Designing a minibinder against Paraglomus protein 6262_t:CDS:1

The chemical problem at this site was to satisfy a mixed surface. The target, 6262_t:CDS:1 from Paraglomus, offered a strand with backbone groups available for hydrogen bonding, greasy side chains to cover, and charged residues close by.

The target sequence: MTVIHVDYGLQCELDNINNSSTSDALIQKSDANETAINETLSEAIELKNSIPGILRYSAGSNFSKRGQGFTHGLVVEFEGKQELEAYSGHPIHVQYKQNYIAKYVEDIIAFDMEL

The starting minibinder: MSEKELLEEFHQEFMKYHNKHSKELKKIAKGAYQFNLELRPSKDKYRLVLAVKDDDNEVRARESVEASADTSLEELKKILEKMFEIIKEEIKKQ

In silico complex, binder last:
């Protein structure tokens, strides 16, 4: 069993990530409340309903000491490389980032794998 | 080291190097940045692409390096550090 552990409170096994994926690590702003960050995660998961080509969308808080200070994570698995690229610039995804990430997240990084 | 273990450690180094550089980049860029590290493994190569995007999702800087599949973790860490330095200098020119 081979796993790329996106330990933003979520573990994805590599056997279950056999397609292109992106993993976002984020640090919530110090003044963001729990409700705001939970909405940020739940609204991210809802993107699966609006953006084609998403096979799996997981989000959660970091329960690992290996998180390097990042507090939450999002892991998205796509049907293929083209779907990952389309998601990256999709208007609904961009609007989600402006409405939630820009307001409640201090830092965010993305780690993309194109399989 | 297995491929899984290597990728996990490389991701850890990516997070660490981001944390090292993020304050300076935010100051230079006058905004929030997203670092995207793209990793394209194959049987004999890794292609590493480091990109920095601004609040409007525009790519401000991009660096790409190919490394052989037998490249050690230590050498990959050195490559990553160089990529961050190049990205930082590229942002400064803007």
């Amino acid at each position: 069993m081979t796993v790329i552990h996106v330990d933003y409170g979520l573990q994805c096994e590599l056997d279950n990530i056999n397609n292109s994926s992106t993993s976002d690590a984020l640090i919530q702003k110090s003044d963001a409340n729990e409700t705001a960050i939970n909405e940020t995660l739940s609204e991210a998961i809802e993107l699966k309903n609006s953006i084609p080509g998403i096979l799996r969308y997981s989000a959660g808080s970091n329960f690992s000491k290996r998180g390097q200070g990042f507090t939450h994570g999002l892991v998205v698995e796509f049907e293929g490389k083209q779907e990952l690229e389309a998601y990256s610039g999709h208007p609904i995804h961009v609007q989600y980032k402006q409405n939630y990430i820009a307001k409640y997240v201090e830092d965010i990084i993305a780690f993309d794998m194109e399989l | 080291m297995s491929e899984k273990e290597l990728l996990e450690e490389f991701h850890q180094e990516f997070m660490k190097y981001h944390n090292k550089h993020s304050k300076e980049l935010k100051k230079i860029a006058k905004g929030a940045y997203q670092f995207n590290l793209e990793l394209r493994p194959s049987k004999d190569k890794y292609r590493l692409v480091l990109a920095v995007k601004d609040d409007d999702n525009e790519v401000r800087a991009r660096e790409s390096v190919e490394a052989s599949a037998d490249t050690s973790l230590e050498e990959l860490k050195k490559i990553l550090e160089k990529m961050f330095e190049i990205i930082k200098e590229e942002i400064k020119k803007q």

The binder's first strand paired with the target's strand from Ala110 to Glu114, while its first helix lay across target Ile109 and Phe111. Below, residues belong to the binder unless marked as the target's. All structures and effects on binding came from computational prediction, and none from laboratory measurement.

Step 1. Honestly, the Glu8Gln, Glu9Lys and Tyr33Ser mutant looked like a large setback in predicted binding. In the starting helix, Glu8 rested against target His5 and Glu9 formed a salt bridge with target Arg66, while loop residue Tyr33 grazed target Ile108. The mutant could not be placed reliably. Lysine facing arginine may have been repulsive, but that mutation was not tested separately.

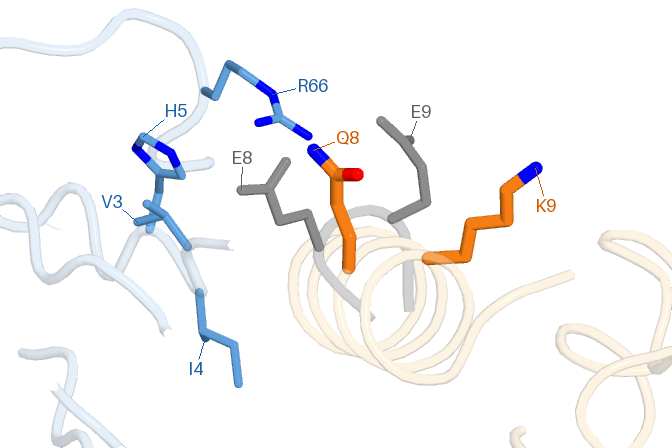
Glu8Gln and Glu9Lys overlaid on the earlier pose near target His5 and Arg66, with old side chains gray, new ones orange and target residues blue. The close-ups each come from a single predicted structure, whose polar contacts are dashed; only those that persist from model to model count as bonds in the text.

Step 2. As for His18Leu, this binder was predicted to hold the target far more loosely. His18, on the helix, had leaned on target Ile109, and with leucine no dependable arrangement emerged. A greasy neighbour did not make leucine suitable, perhaps because target Asp107 also lay nearby and favored a polar ring.

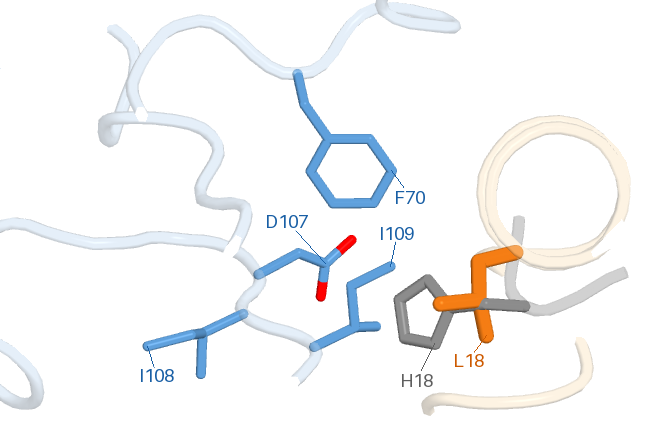
His18Leu overlaid on the earlier pose, near target Asp107 and Ile109.

Step 3. It was His11Phe that came next, and computed binding improved. On the helix, histidine had hydrogen-bonded to target Tyr8 and touched target Phe111. Phenylalanine gave up the hydrogen bond, stayed against both rings and reached target Ile109, while His18 gained contact with target Asp107. Nonpolar coverage was apparently worth more here than the polar bond, and this became the running best.

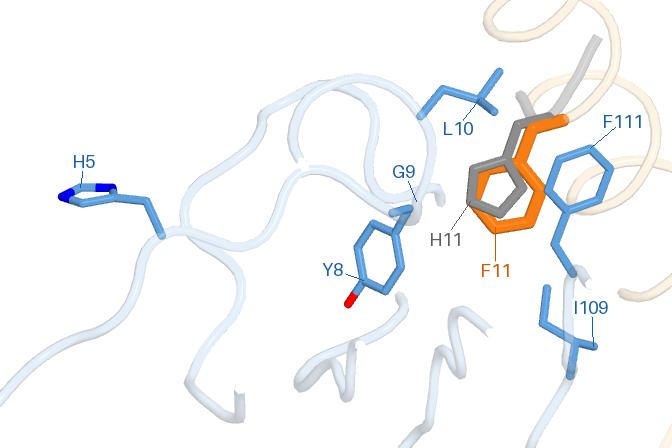
His11Phe among target Tyr8, Leu10, Ile109 and Phe111.

Step 4. Predicted binding, given Phe14Ser and Leu39Phe, dropped. Serine on the helix hardly reached target Ile109, which Phe14 had covered. On the strand, Phe39 still met target Phe111 but lost leucine's contact with target Met113 and its backbone bond to target Asp112. Hydrogen bonds from Lys26, Gln34 and Lys53 also went. Either lost packing or a crowded strand could have been responsible, and neither mutation was kept.

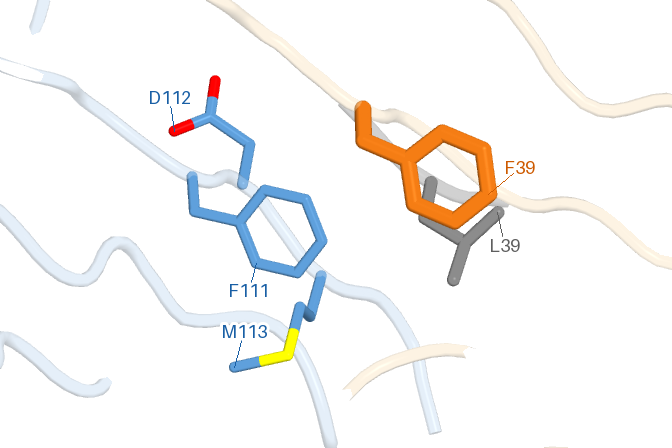
Leu39Phe beside target Phe111, Asp112 and Met113.

Step 5. The Leu37Glu mutant looked much weaker in the prediction. Leu37 had sat in the middle of the paired strand, its backbone bonded to target Ala110 and Asp112 and its side chain against target Phe111. Glutamate yielded no trustworthy complex, plausibly because burying a charge against that ring was too costly.

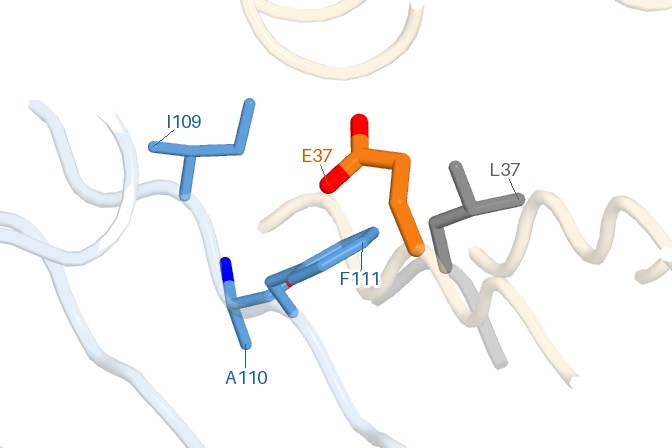
Leu37Glu with target Ile109, Ala110 and Phe111.

Step 6. With Leu7Tyr and Phe35Leu, the modelled binder held on more loosely. On the helix, tyrosine added target Phe111 to leucine's contact with target Met113, and strand position 35 kept its backbone bond to target Ala110. Farther away, Asn57 gained a hydrogen bond to target Ser88 but let go of target Val94 and Lys97. The two mutations' effects could not be separated, and the pair was set aside.

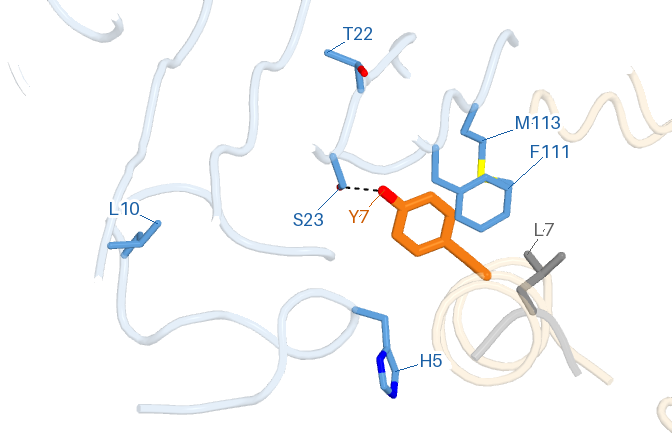
Leu7Tyr near target Ser23, Phe111 and Met113.

Step 7. It was then the turn of Asn19Lys, Glu38Ser and Asn57Asp, and predicted binding improved. On the helix, Lys19 kept the bond to the backbone of target Gln68 and lay against that residue instead of target Phe70. On the strand, Ser38 removed a negative charge near target Asp112 and Glu114 and hydrogen-bonded to the former. In the loop, Asp57 turned a hydrogen bond with target Lys97 into a salt bridge. Better charge matching was a likely reason, though the credit belonged to the group. All three were carried forward.

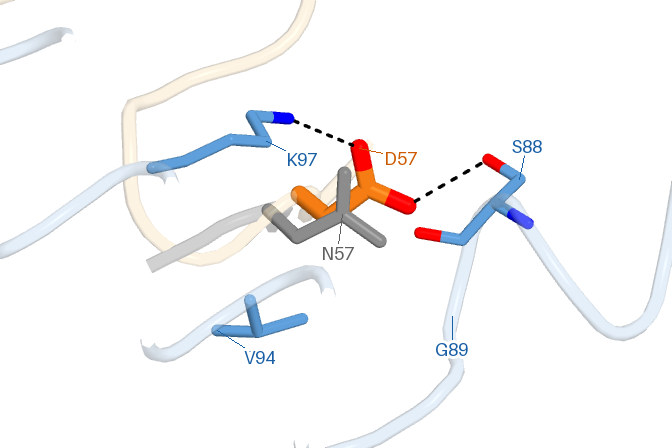
Asn57Asp with target Ser88, Val94 and Lys97.

Step 8. Computed binding, given Leu7Tyr alone, fell sharply. Leucine had only brushed target Met113, whereas tyrosine pressed on target Phe111 and Met113 and hydrogen-bonded to target Ser23. However, Leu39 lost target Met113 and its backbone bond to target Glu114, and Pro41 lost target Leu115. The larger ring seemed to gain its contacts by prying away the end of the strand.

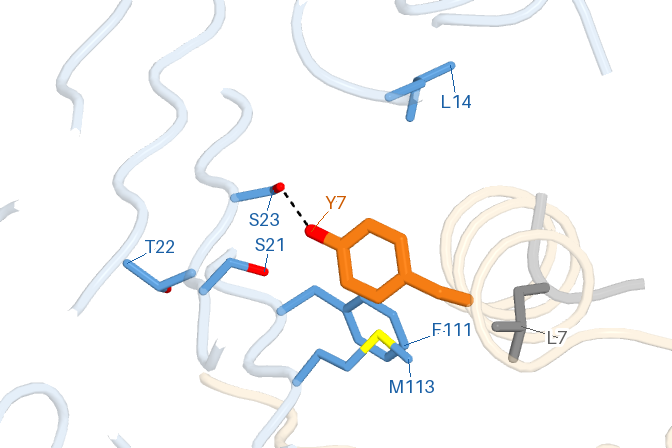
Leu7Tyr among target Leu14, Ser23, Phe111 and Met113.

Step 9. Honestly, the Lys19Gln mutant looked far poorer in modelled binding. Glutamine preserved the hydrogen bond to the backbone of target Gln68 but shifted its packing to target Phe70, much like the original asparagine. That small change did not explain so large a loss, although lysine's charge, with target Asp107 in the vicinity, may have mattered.

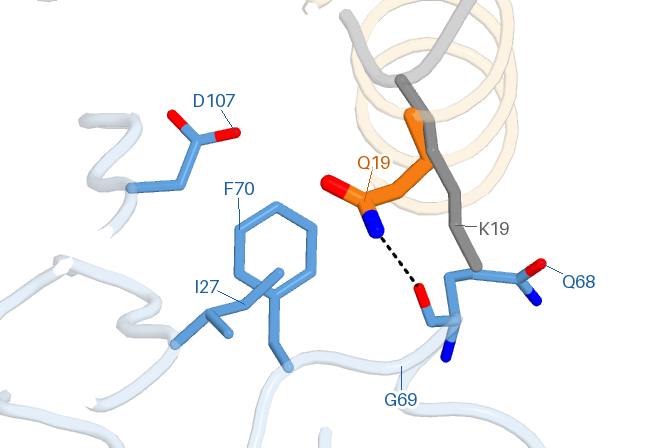
Lys19Gln near target Gln68, Phe70 and Asp107.

Step 10. As for Gln12Leu and Lys16Glu, the predicted grip loosened. Leu12 still lay against target Arg66 but could not make glutamine's hydrogen bonds to that residue's backbone and to target Gln68. Glu16 scarcely reached target Gln68, where lysine had rested. Together these helix mutations appeared to weaken a polar attachment, and the running best stood.

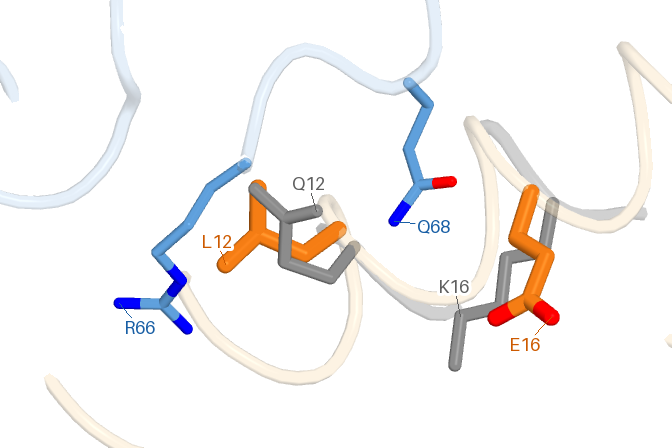
Gln12Leu and Lys16Glu facing target Arg66 and Gln68.

Step 11. It was Lys4Met and Asn36Trp that followed, and expected binding worsened greatly. Lys4 on the helix had touched target Leu14 and Asp15, and Asn36 on the strand had touched target Ala110. The mutant had no convincing placement. Tryptophan may have crowded the paired strands, or the lysine's charge may have been missed.

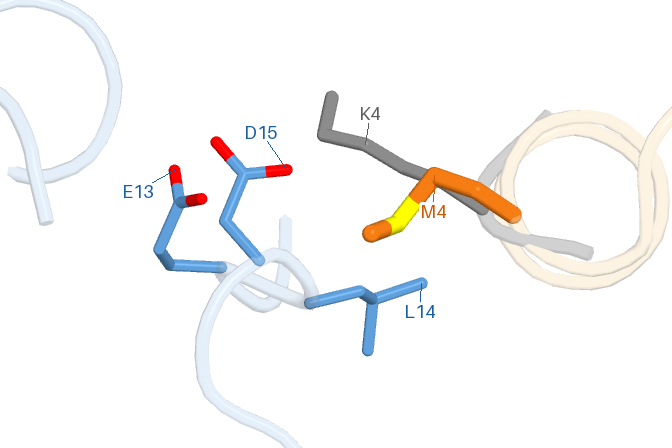
Lys4Met overlaid on the earlier pose, near target Glu13, Leu14 and Asp15.

Step 12. Modelled binding, given Met15Ile, declined. From the helix, methionine had reached target Gly67, Gln68, Phe70 and Ile109. Isoleucine lost the glycine, and Lys16 slipped off target Gln68, although Gln12 gained a bond there. A long, flexible side chain probably fitted this surface better than a branched one, and methionine stayed.

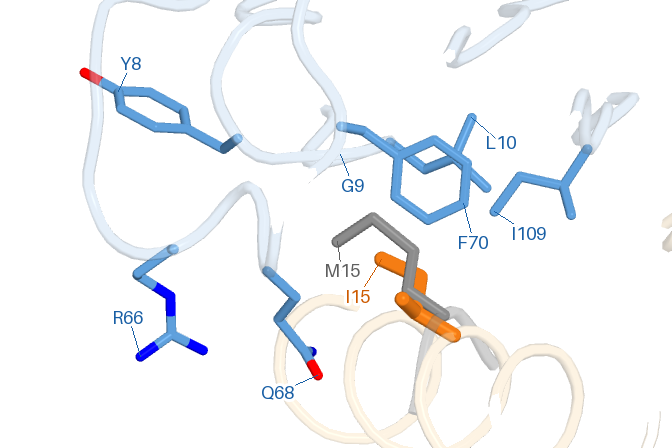
Met15Ile among target Gln68, Phe70 and Ile109.

Step 13. The Leu7Tyr and Leu39Val mutant looked like an improvement in predicted binding. Tyr7 settled against target Met113, which the smaller Val39 no longer touched, and the strand kept its backbone bonds to target Asp112 and Glu114. Lys4 and Asp57 also gained bonds to the target's backbone. Tyrosine alone had fared badly on this same design in step 8, so valine seemed to make room for it. Valine was never tried alone, and both mutations joined the running best.

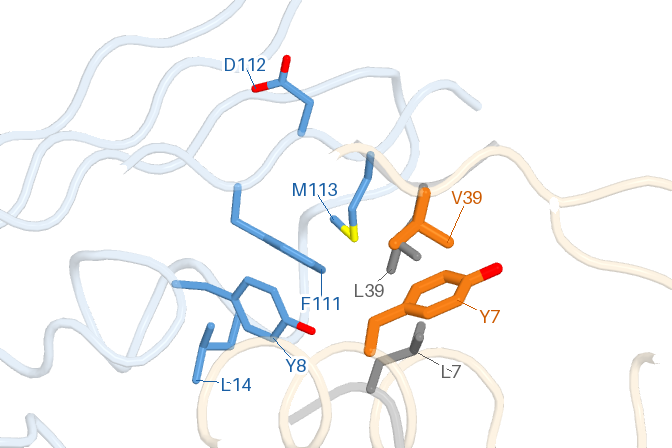
Leu39Val and Leu7Tyr around target Phe111, Asp112 and Met113.

Step 14. With Lys53Arg, the binder was computed to hold the target more tightly. Lysine, on the second strand, had hydrogen-bonded to target Ser88, which arginine merely skimmed, so the local contacts did not explain the gain. Elsewhere, Glu3 and Leu6 took over target Met113 as Tyr7 left it and bonded to target Ser23, while Lys4 and Asp57 gave up hydrogen bonds. Arginine was carried forward.

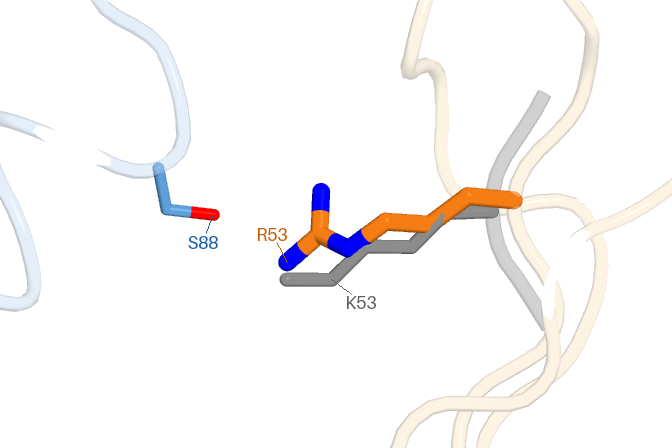
Lys53Arg beside target Ser88.

Step 15. It was Met15Ile, Asn36Gln and Asp55Val that were tried together, and predicted binding worsened severely. Ile15 lost methionine's reach to target Leu10 and Gly67. Gln36 kept the hydrogen bond to target Asp112, and loop position 55 remained marginal to target Gln98. The contacts newly made by Glu3, Leu6 and Tyr7 disappeared. Step 12 made isoleucine a suspect without clearing the other mutations.

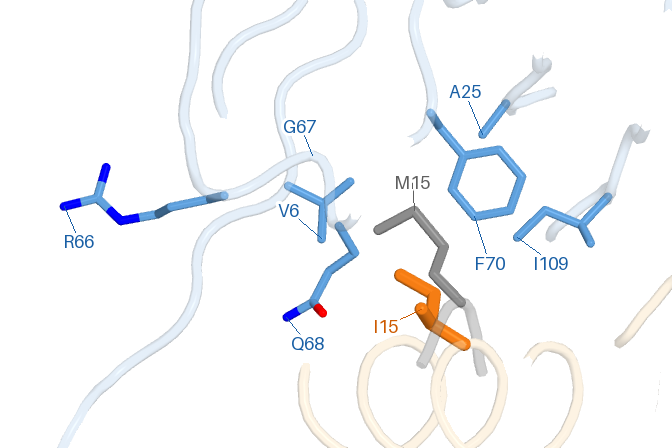
Met15Ile near target Gly67, Gln68, Phe70 and Ile109.

Step 16. Expected binding, given Phe35His, dropped steeply. The strand's backbone bond to target Ala110 survived, but on the helix Lys19 lost target Ile27, and Ser22 and Lys26 lost contacts with target Asp107. Phenylalanine may have supported the helix from within the binder, in a way that a smaller, more polar ring could not.

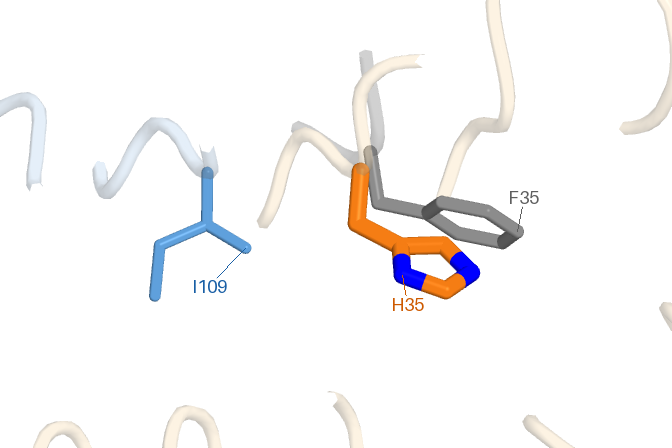
Phe35His beside target Ile109.

The overall best was the design from step 14, predicted to bind far better than the start. It carried Leu7Tyr, His11Phe, Asn19Lys, Glu38Ser, Leu39Val, Lys53Arg and Asn57Asp.

Its sequence: MSEKELYEEFFQEFMKYHKKHSKELKKIAKGAYQFNLSVRPSKDKYRLVLAVRDDDDEVRARESVEASADTSLEELKKILEKMFEIIKEEIKKQ

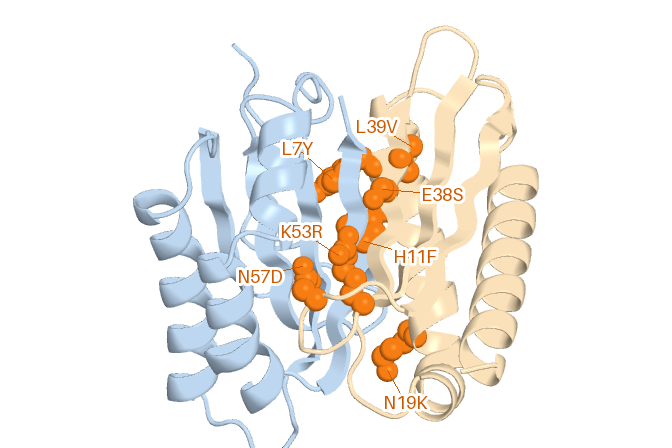
The whole final complex, with the target pale blue, the binder pale orange and side chains that differ from the start as orange spheres.

What, then, did this target want? The predictions favored backbone pairing from binder positions 35, 37 and 39 to target Ala110, Asp112 and Glu114. They favored nonpolar cover for target Ile109 and Phe111, supplied by aromatic Phe11 and Phe14, flexible Met15 and aliphatic Leu37, with Phe35 retained alongside. Sizes had to be matched, since tyrosine at 7 was favored only together with the smaller valine at 39.

Around that core, the favored designs were polar: Glu9 and Gln12 toward target Arg66 and Gln68, histidine at 18, lysine at 19, a small neutral Ser38 beside target Asp112, and Asp57 opposite target Lys97. Arginine was preferred at 53 for unclear reasons. The predictions argued against a charge at 37, leucine at 18, glutamine at 19, isoleucine at 15 and histidine at 35, and against added bulk that came at the expense of strand pairing.